Nanobody replacements against a phosphotransferase system IIA component

The target is the phosphotransferase system IIA component from Lactococcus garvieae.

Target sequence: MFSKSHKNKMFKEDVTIYAPMDGEIIDLTQVPEEIFAKKLMGEGYAIEPEVRGTKATIYSPASGEITICQGHAVGLRRADGLELFLHIGIDTVSLNGEPFDISLKIGDFVQGGEKIGSVRWHKIQEANLPLTTTVLITNTSSALENLQVNYGSAKSGKAIGEAIAKKK

Starting nanobody, numbered sequentially rather than by an antibody scheme: EVQLQASGGGLVQAGGSLRLSCAASRSNISTFISGWYRQAPGKQRELVASIASDGSTNYPDSVKGRFAISRDNAENTVYLQMNSLKPEDTAVYYCNTRDLIMEEFWGQGTQVTVSS

Computed backbone of the complex, before any changes:
Amino acid sequence: MFSKSHKNKMFKEDVTIYAPMDGEIIDLTQVPEEIFAKKLMGEGYAIEPEVRGTKATIYSPASGEITICQGHAVGLRRADGLELFLHIGIDTVSLNGEPFDISLKIGDFVQGGEKIGSVRWHKIQEANLPLTTTVLITNTSSALENLQVNYGSAKSGKAIGEAIAKKK
Amino acid sequence: EVQLQASGGGLVQAGGSLRLSCAASRSNISTFISGWYRQAPGKQRELVASIASDGSTNYPDSVKGRFAISRDNAENTVYLQMNSLKPEDTAVYYCNTRDLIMEEFWGQGTQVTVSS
């Protein structure tokens, strides 16, 4: 299966970061997973989703090439080399992908704020797992110069700040 | 699919030192988040050291200043240097690693016994 946008090369820089869903953008340190909150996977931001029913569309947090796509987790590399990792929910690796319908392939290109799939919130809630969703810059120490995040209410796919890569 | 082999435990007198090794195979863990945990009989397993993807380290107060975690990416191995050991450090020590999708992999335990 091909998406038209997923076959195009990533050719321009886009330093903007985007809301992956409707909700409240919060500081990473408020995430109920110590690995994320203590920034063991890097700097980033999180969102407490606004749940309106059982299902929601997921949007790409940045423009780039897909490097990971497995259930709850989407990784991508921006044109400037920053690597971002979207983790939907907490401990949701244990659900073996069941709530998620994200059919990107490694090597696909996406634009920030583009629709990339969906999640069934009720499947996560039934497992008594938090919905808190996290975006991490996994090469923070080597590649990140500055991260500016607009905390507060956000609409899915909307720009919510910038991540500036270190100069080469 | 990552396999971890923990080793280096043993009997040591209080005040002594031990170095634990956790060798990984089947996957490179240089960008993973790795840690050492310990579990004494009848107690919950507790984190005693972690090393982040970027190499930064974290320790609980009970071992801070005495324990040091490190990683040798060329050998695909994580180490725990334990100095100034106390009888309360007696436990089975386990290493673990988490890949980028947060899948956990655990080594078998290695016994550390600190005699007074």

All structures and binding effects here are computed predictions, not experimental measurements.

In the nanobody, I33 rests against target I35, L40 and M41, A52 against target L40, and I101 against target Q70 and A73, with a backbone hydrogen bond to target H72. What happens with I33L, A52E and I101L? The variant is predicted to bind more weakly than the start, and its placement is uncertain. A charge beside nonpolar target L40 may be costly, as may either reshaped isoleucine.

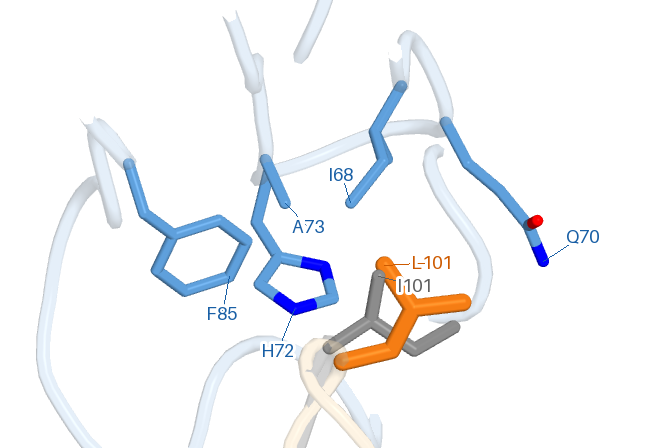
I101L beside target Q70, H72 and A73, with the old side chain gray, the new one orange and target residues blue. Throughout, dashed lines are the polar contacts of just the one model drawn; the text goes by what most predictions agree on, which may be fewer bonds.

Binder L100 touches target I68, and its neighbor I101 meets target Q70, H72 and A73. How do L100Y and I101Q fare? Predicted binding is far weaker than for the start, with no reliable bound structure. Extra bulk at 100 or a polar amide at 101 could spoil the nonpolar packing.

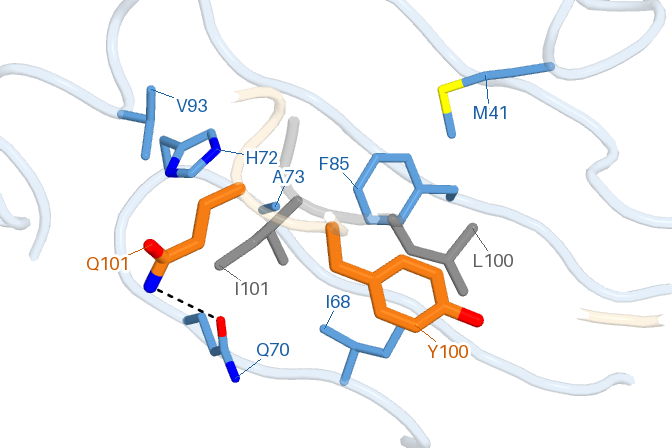
L100Y and I101Q near target I68, Q70, H72 and A73.

Binder N58 grazes target K38, while M102 lies against target E33, I35, F36 and H87. What follows from N58R and M102D? This variant is predicted to bind far more weakly and finds no convincing position. Burying aspartate beside target I35 and F36 is a likely cost, though arginine might also repel target K38.

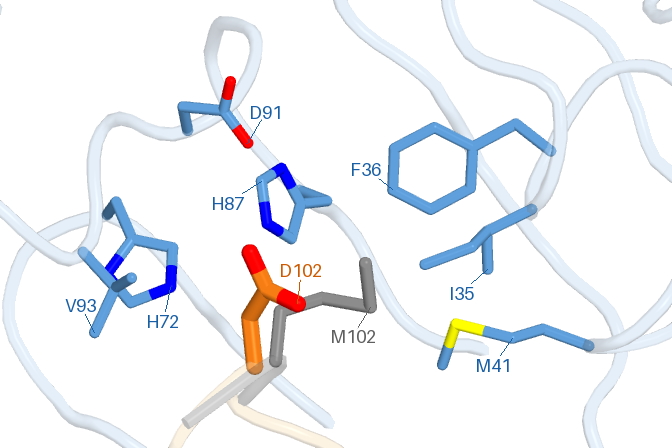
M102D among target I35, F36, M41 and H87.

What if A52G, R98S and I101L alter the side chains that meet target L40, target I35, and target Q70 and A73, respectively? Modelled binding falls far below that of the start, and the new contacts cannot be trusted. Serine probably cannot reach as arginine does, and leucine branches differently from isoleucine, but their effects are not separated.

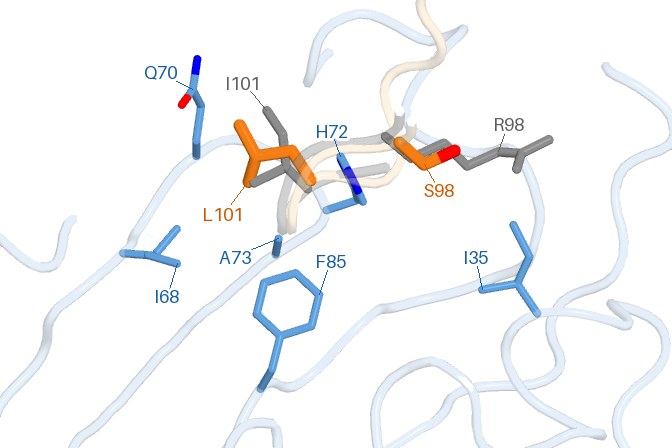
R98S and I101L with target I35, Q70, H72 and A73.

Binder A52 and D54, both in CDR2, touch target L40 and S141, respectively. What do A52L and D54L do? The pair is predicted to bind more weakly, without a dependable pose. Leucine may crowd position 52 or make a poor partner for the target serine's hydroxyl.

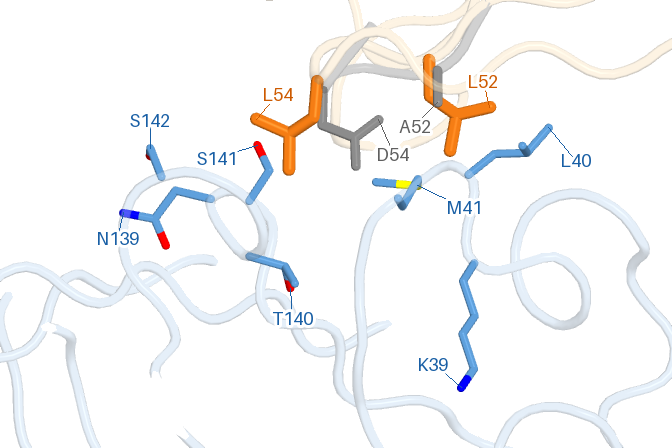
A52L and D54L laid onto the earlier design's pose, near target L40 and S141.

In CDR3, I101 meets target Q70, H72 and A73, and M102 meets target E33, I35, F36 and H87. How does I101L with M102F compare with the start? It is predicted to bind far more weakly, and its orientation is unresolved. Both positions remain hydrophobic, which suggests that shape matters here.

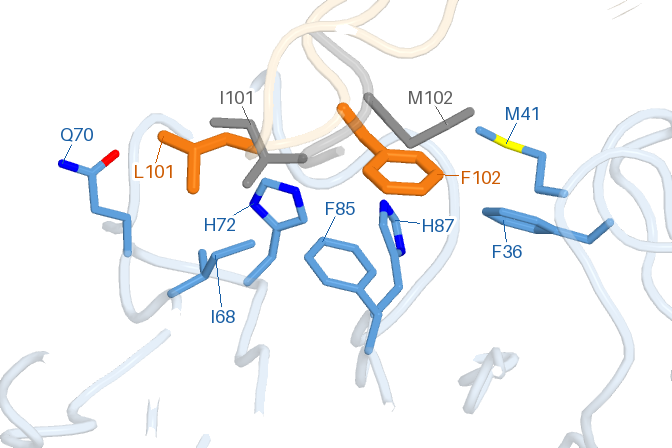
I101L and M102F near target F36, Q70, H72 and H87.

Binder S53 shares a backbone hydrogen bond with target L40, and I101 sits by target Q70, H72 and A73. What comes of S53I and I101V? Predicted binding is about the same, so the start remains the current lead. I53 keeps the backbone bond and adds contact with target M41, while V101 preserves isoleucine's contacts. Valine may fit because it too branches at the beta carbon.

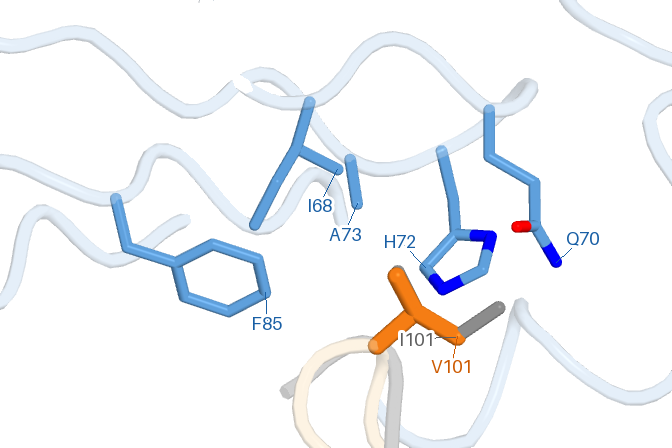
I101V beside target Q70, H72 and A73.

What about D54S, at the contact with target S141, together with M102W, at the contact with target E33, I35, F36 and H87? The variant is predicted to bind far more weakly, and no trustworthy complex emerges. A rigid indole may not fit where flexible methionine does, although D54S could contribute.

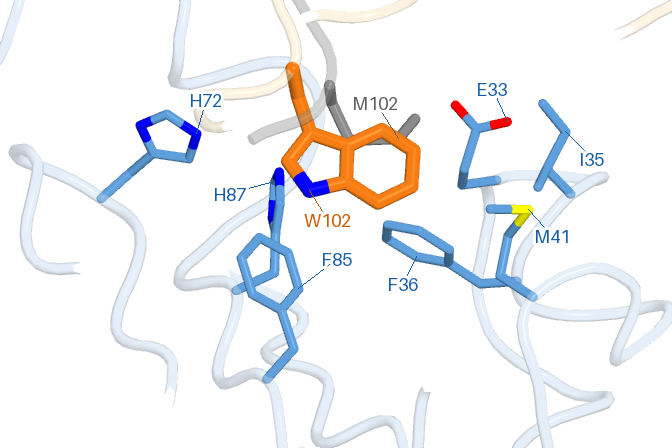
M102W among target E33, I35, F36 and H87.

Binder I33 covers target I35, L40 and M41, A52 adjoins target L40, and L100 reaches target I68. What is the effect of I33W, A52W and L100I? Weaker binding is predicted, with no settled pose. Two tryptophans may be too bulky for the space around target L40.

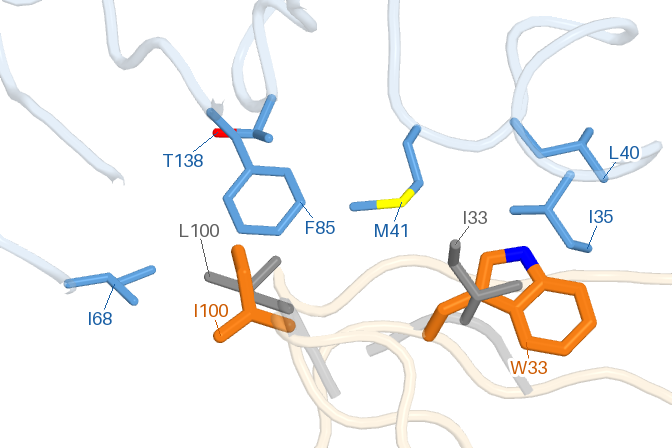
I33W and L100I near target I35, L40, M41 and I68.

Binder N58 brushes target K38, L100 touches target I68, and I101 meets target Q70, H72 and A73. Where do N58E, L100W and I101V leave the design? It is predicted to bind far more weakly and cannot be placed reliably. Since V101 was tolerated earlier, suspicion falls on the bulk of W100 or the charge of E58.

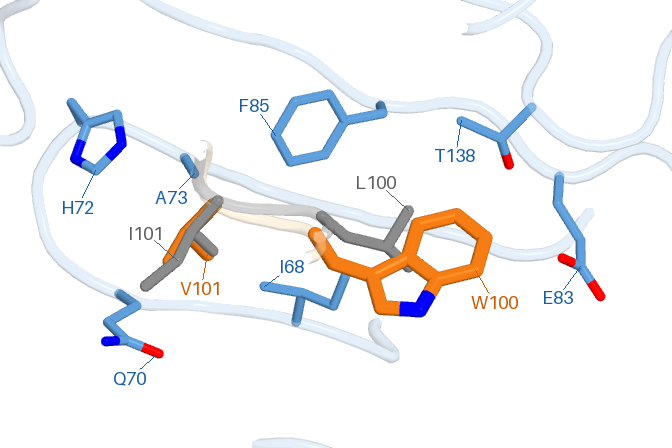
L100W and I101V near target I68, Q70, H72 and F85.

Binder S56 has no lasting target contact, and N58 only skims target K38. What do S56T and N58Q bring? This variant is predicted to bind more tightly and becomes the current lead. Q58 hydrogen bonds to the backbone of target K38 and leans on target L40, perhaps through its longer reach, while T56 has no steady partner. Elsewhere, D54 gains a hydrogen bond to target S141 and I101 packs against target H72, but S53 loses its bond to target L40 and L100 its packing with target I68.

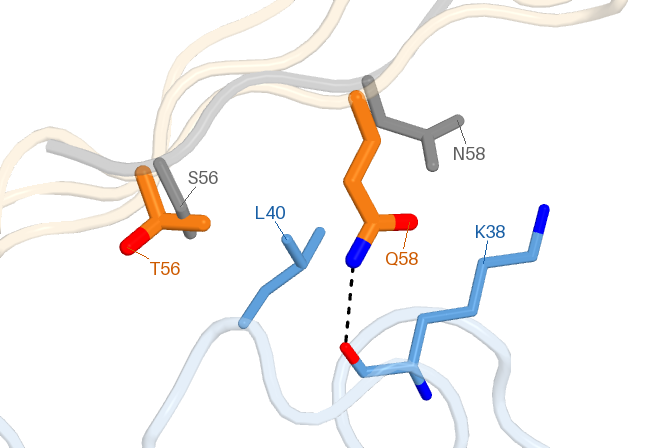
S56T and N58Q with target K38 and L40.

In the current lead, A52 touches target L40, S53 has no steady partner, and Q58 engages target K38 and L40. How do A52G, S53K and the reversal Q58N fare? Tighter binding is predicted, and all three are carried forward. K53 forms a salt bridge with target E83, G52 only grazes target L40, and N58 rests on target K38 without glutamine's hydrogen bond. The new charge pair plausibly outweighs the lost contacts, though glycine might also help the loop adjust.

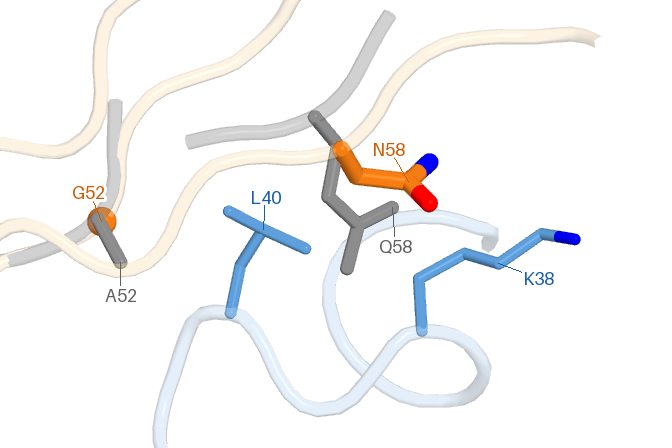
A52G and Q58N with target K38 and L40.

Neither F32 nor S34, in the binder's CDR1, touches the target consistently. What happens with F32W and S34M? The variant is predicted to bind far more tightly and takes over as the current lead. Neither new residue makes steady target contact, while K53 trades its salt bridge with target E83 for a hydrogen bond to the backbone of target T138. These contacts do not explain the gain; better support for the binding loops is one possibility.

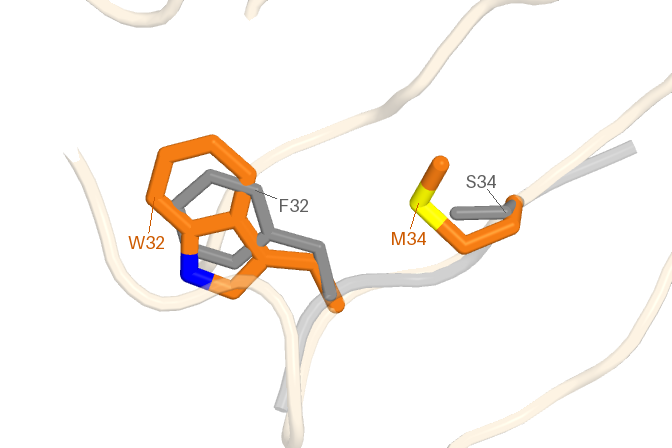
F32W and S34M, with no target residue close enough to be drawn.

Binder I33 lies on target I35, L40 and M41, R98 touches target I35 and now forms a salt bridge with target E33, and I101 meets target Q70, H72 and A73. What results from I33E, R98E and I101R? Predicted binding is far weaker than for the current lead, with no credible pose. Two hydrophobic contacts receive charges and E98 could repel target E33, so any of the three may contribute.

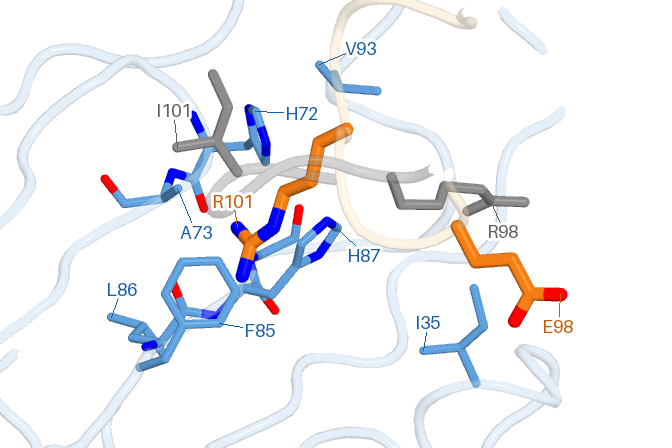
R98E and I101R laid onto the earlier design's pose, near target I35, H72 and A73.

Binder I33 and I101 hold those same contacts, while D99 has no regular target partner. What do I33V, D99S and I101V change? Predicted binding is essentially unchanged, and the current lead stays. V33 retains target I35 and L40 but loses M41; V101 stops packing against target H72 but keeps the backbone bond and its other contacts. Smaller beta-branched side chains seem adequate.

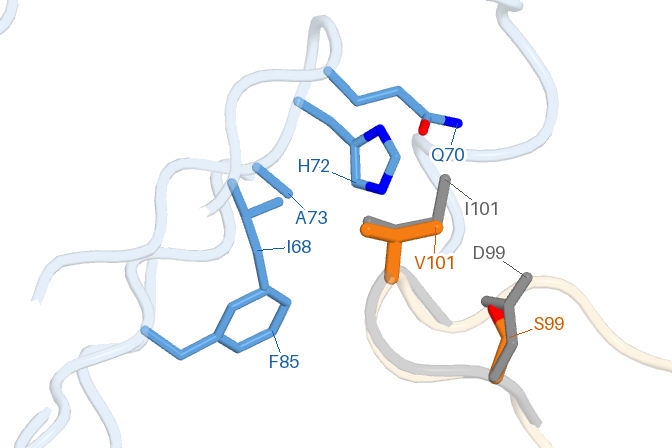
D99S and I101V near target Q70, H72 and A73.

Binder N58 rests on target K38, and L100 now only brushes target M41, I68 and F85. How do N58S and L100H compare? The variant is predicted to bind more weakly than the current lead. S58 still meets target K38 and H100 packs against target I68, so contacts alone do not explain the loss. Polar histidine may suit this hydrophobic patch poorly.

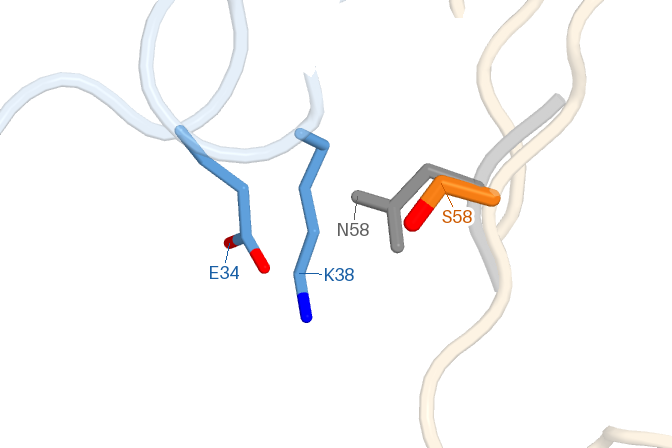
N58S with target E34 and K38.

What if N58P, at the contact with target K38, accompanies L100H, beside target M41, I68 and F85? This pairing is also predicted to bind more weakly. H100 meets target I68, while P58 and S50 settle against target L40. K53 exchanges its bond to target T138 for a backbone bond to target L40 and contact with target M41. Meanwhile T56 loses target L40, and M102 loses target E33. The shared histidine is a plausible cause, but it is never tested alone.

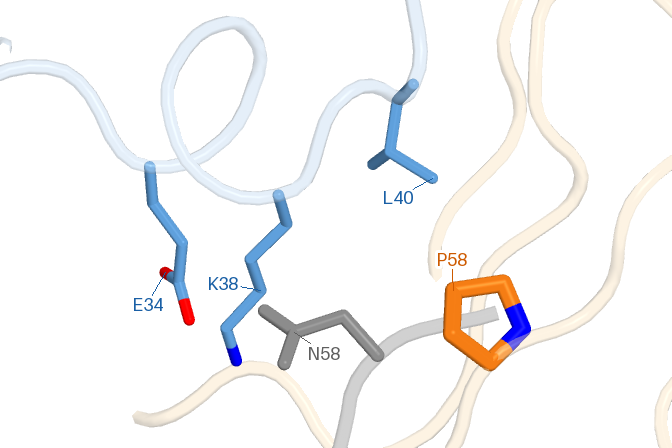
N58P with target E34, K38 and L40.

The best design overall carries F32W, S34M, A52G, S53K and S56T. It is predicted to bind far more tightly than the start, with a confidently modelled interface.

Final sequence: EVQLQASGGGLVQAGGSLRLSCAASRSNISTWIMGWYRQAPGKQRELVASIGKDGTTNYPDSVKGRFAISRDNAENTVYLQMNSLKPEDTAVYYCNTRDLIMEEFWGQGTQVTVSS

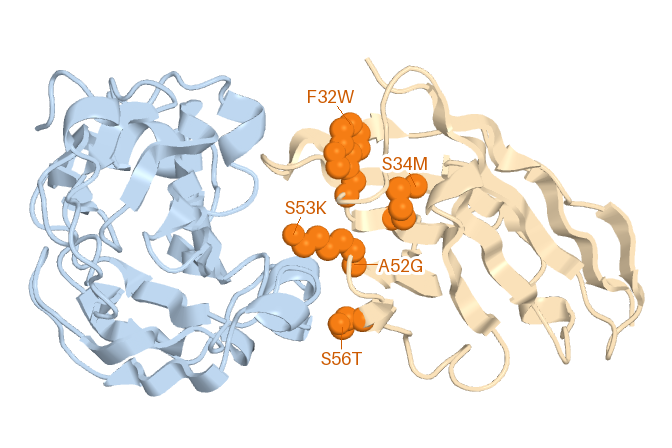
The final complex, with the target pale blue, the binder pale orange and side chains that differ from the start as orange spheres.

The predictions favor a binder with carefully shaped hydrophobic contacts: isoleucine or valine at 33 against target I35 and L40, either one at 101 against target Q70 and A73, and methionine at 102 among target I35, F36, M41 and H87. Around these, R98 pairs with target E33 and K53 bonds to the backbone of target T138, while D54, T56, N58 and E103 meet target S141, L40, K38 and V93, respectively. They also favor a small residue at 52, leucine at 100, and W32 with M34, although that pair makes no steady target contact. Judging from combined replacements, they disfavor charges at 33, 101 and 102, leucine at 101, aromatic rings at 100 and 102, and loss of arginine at 98.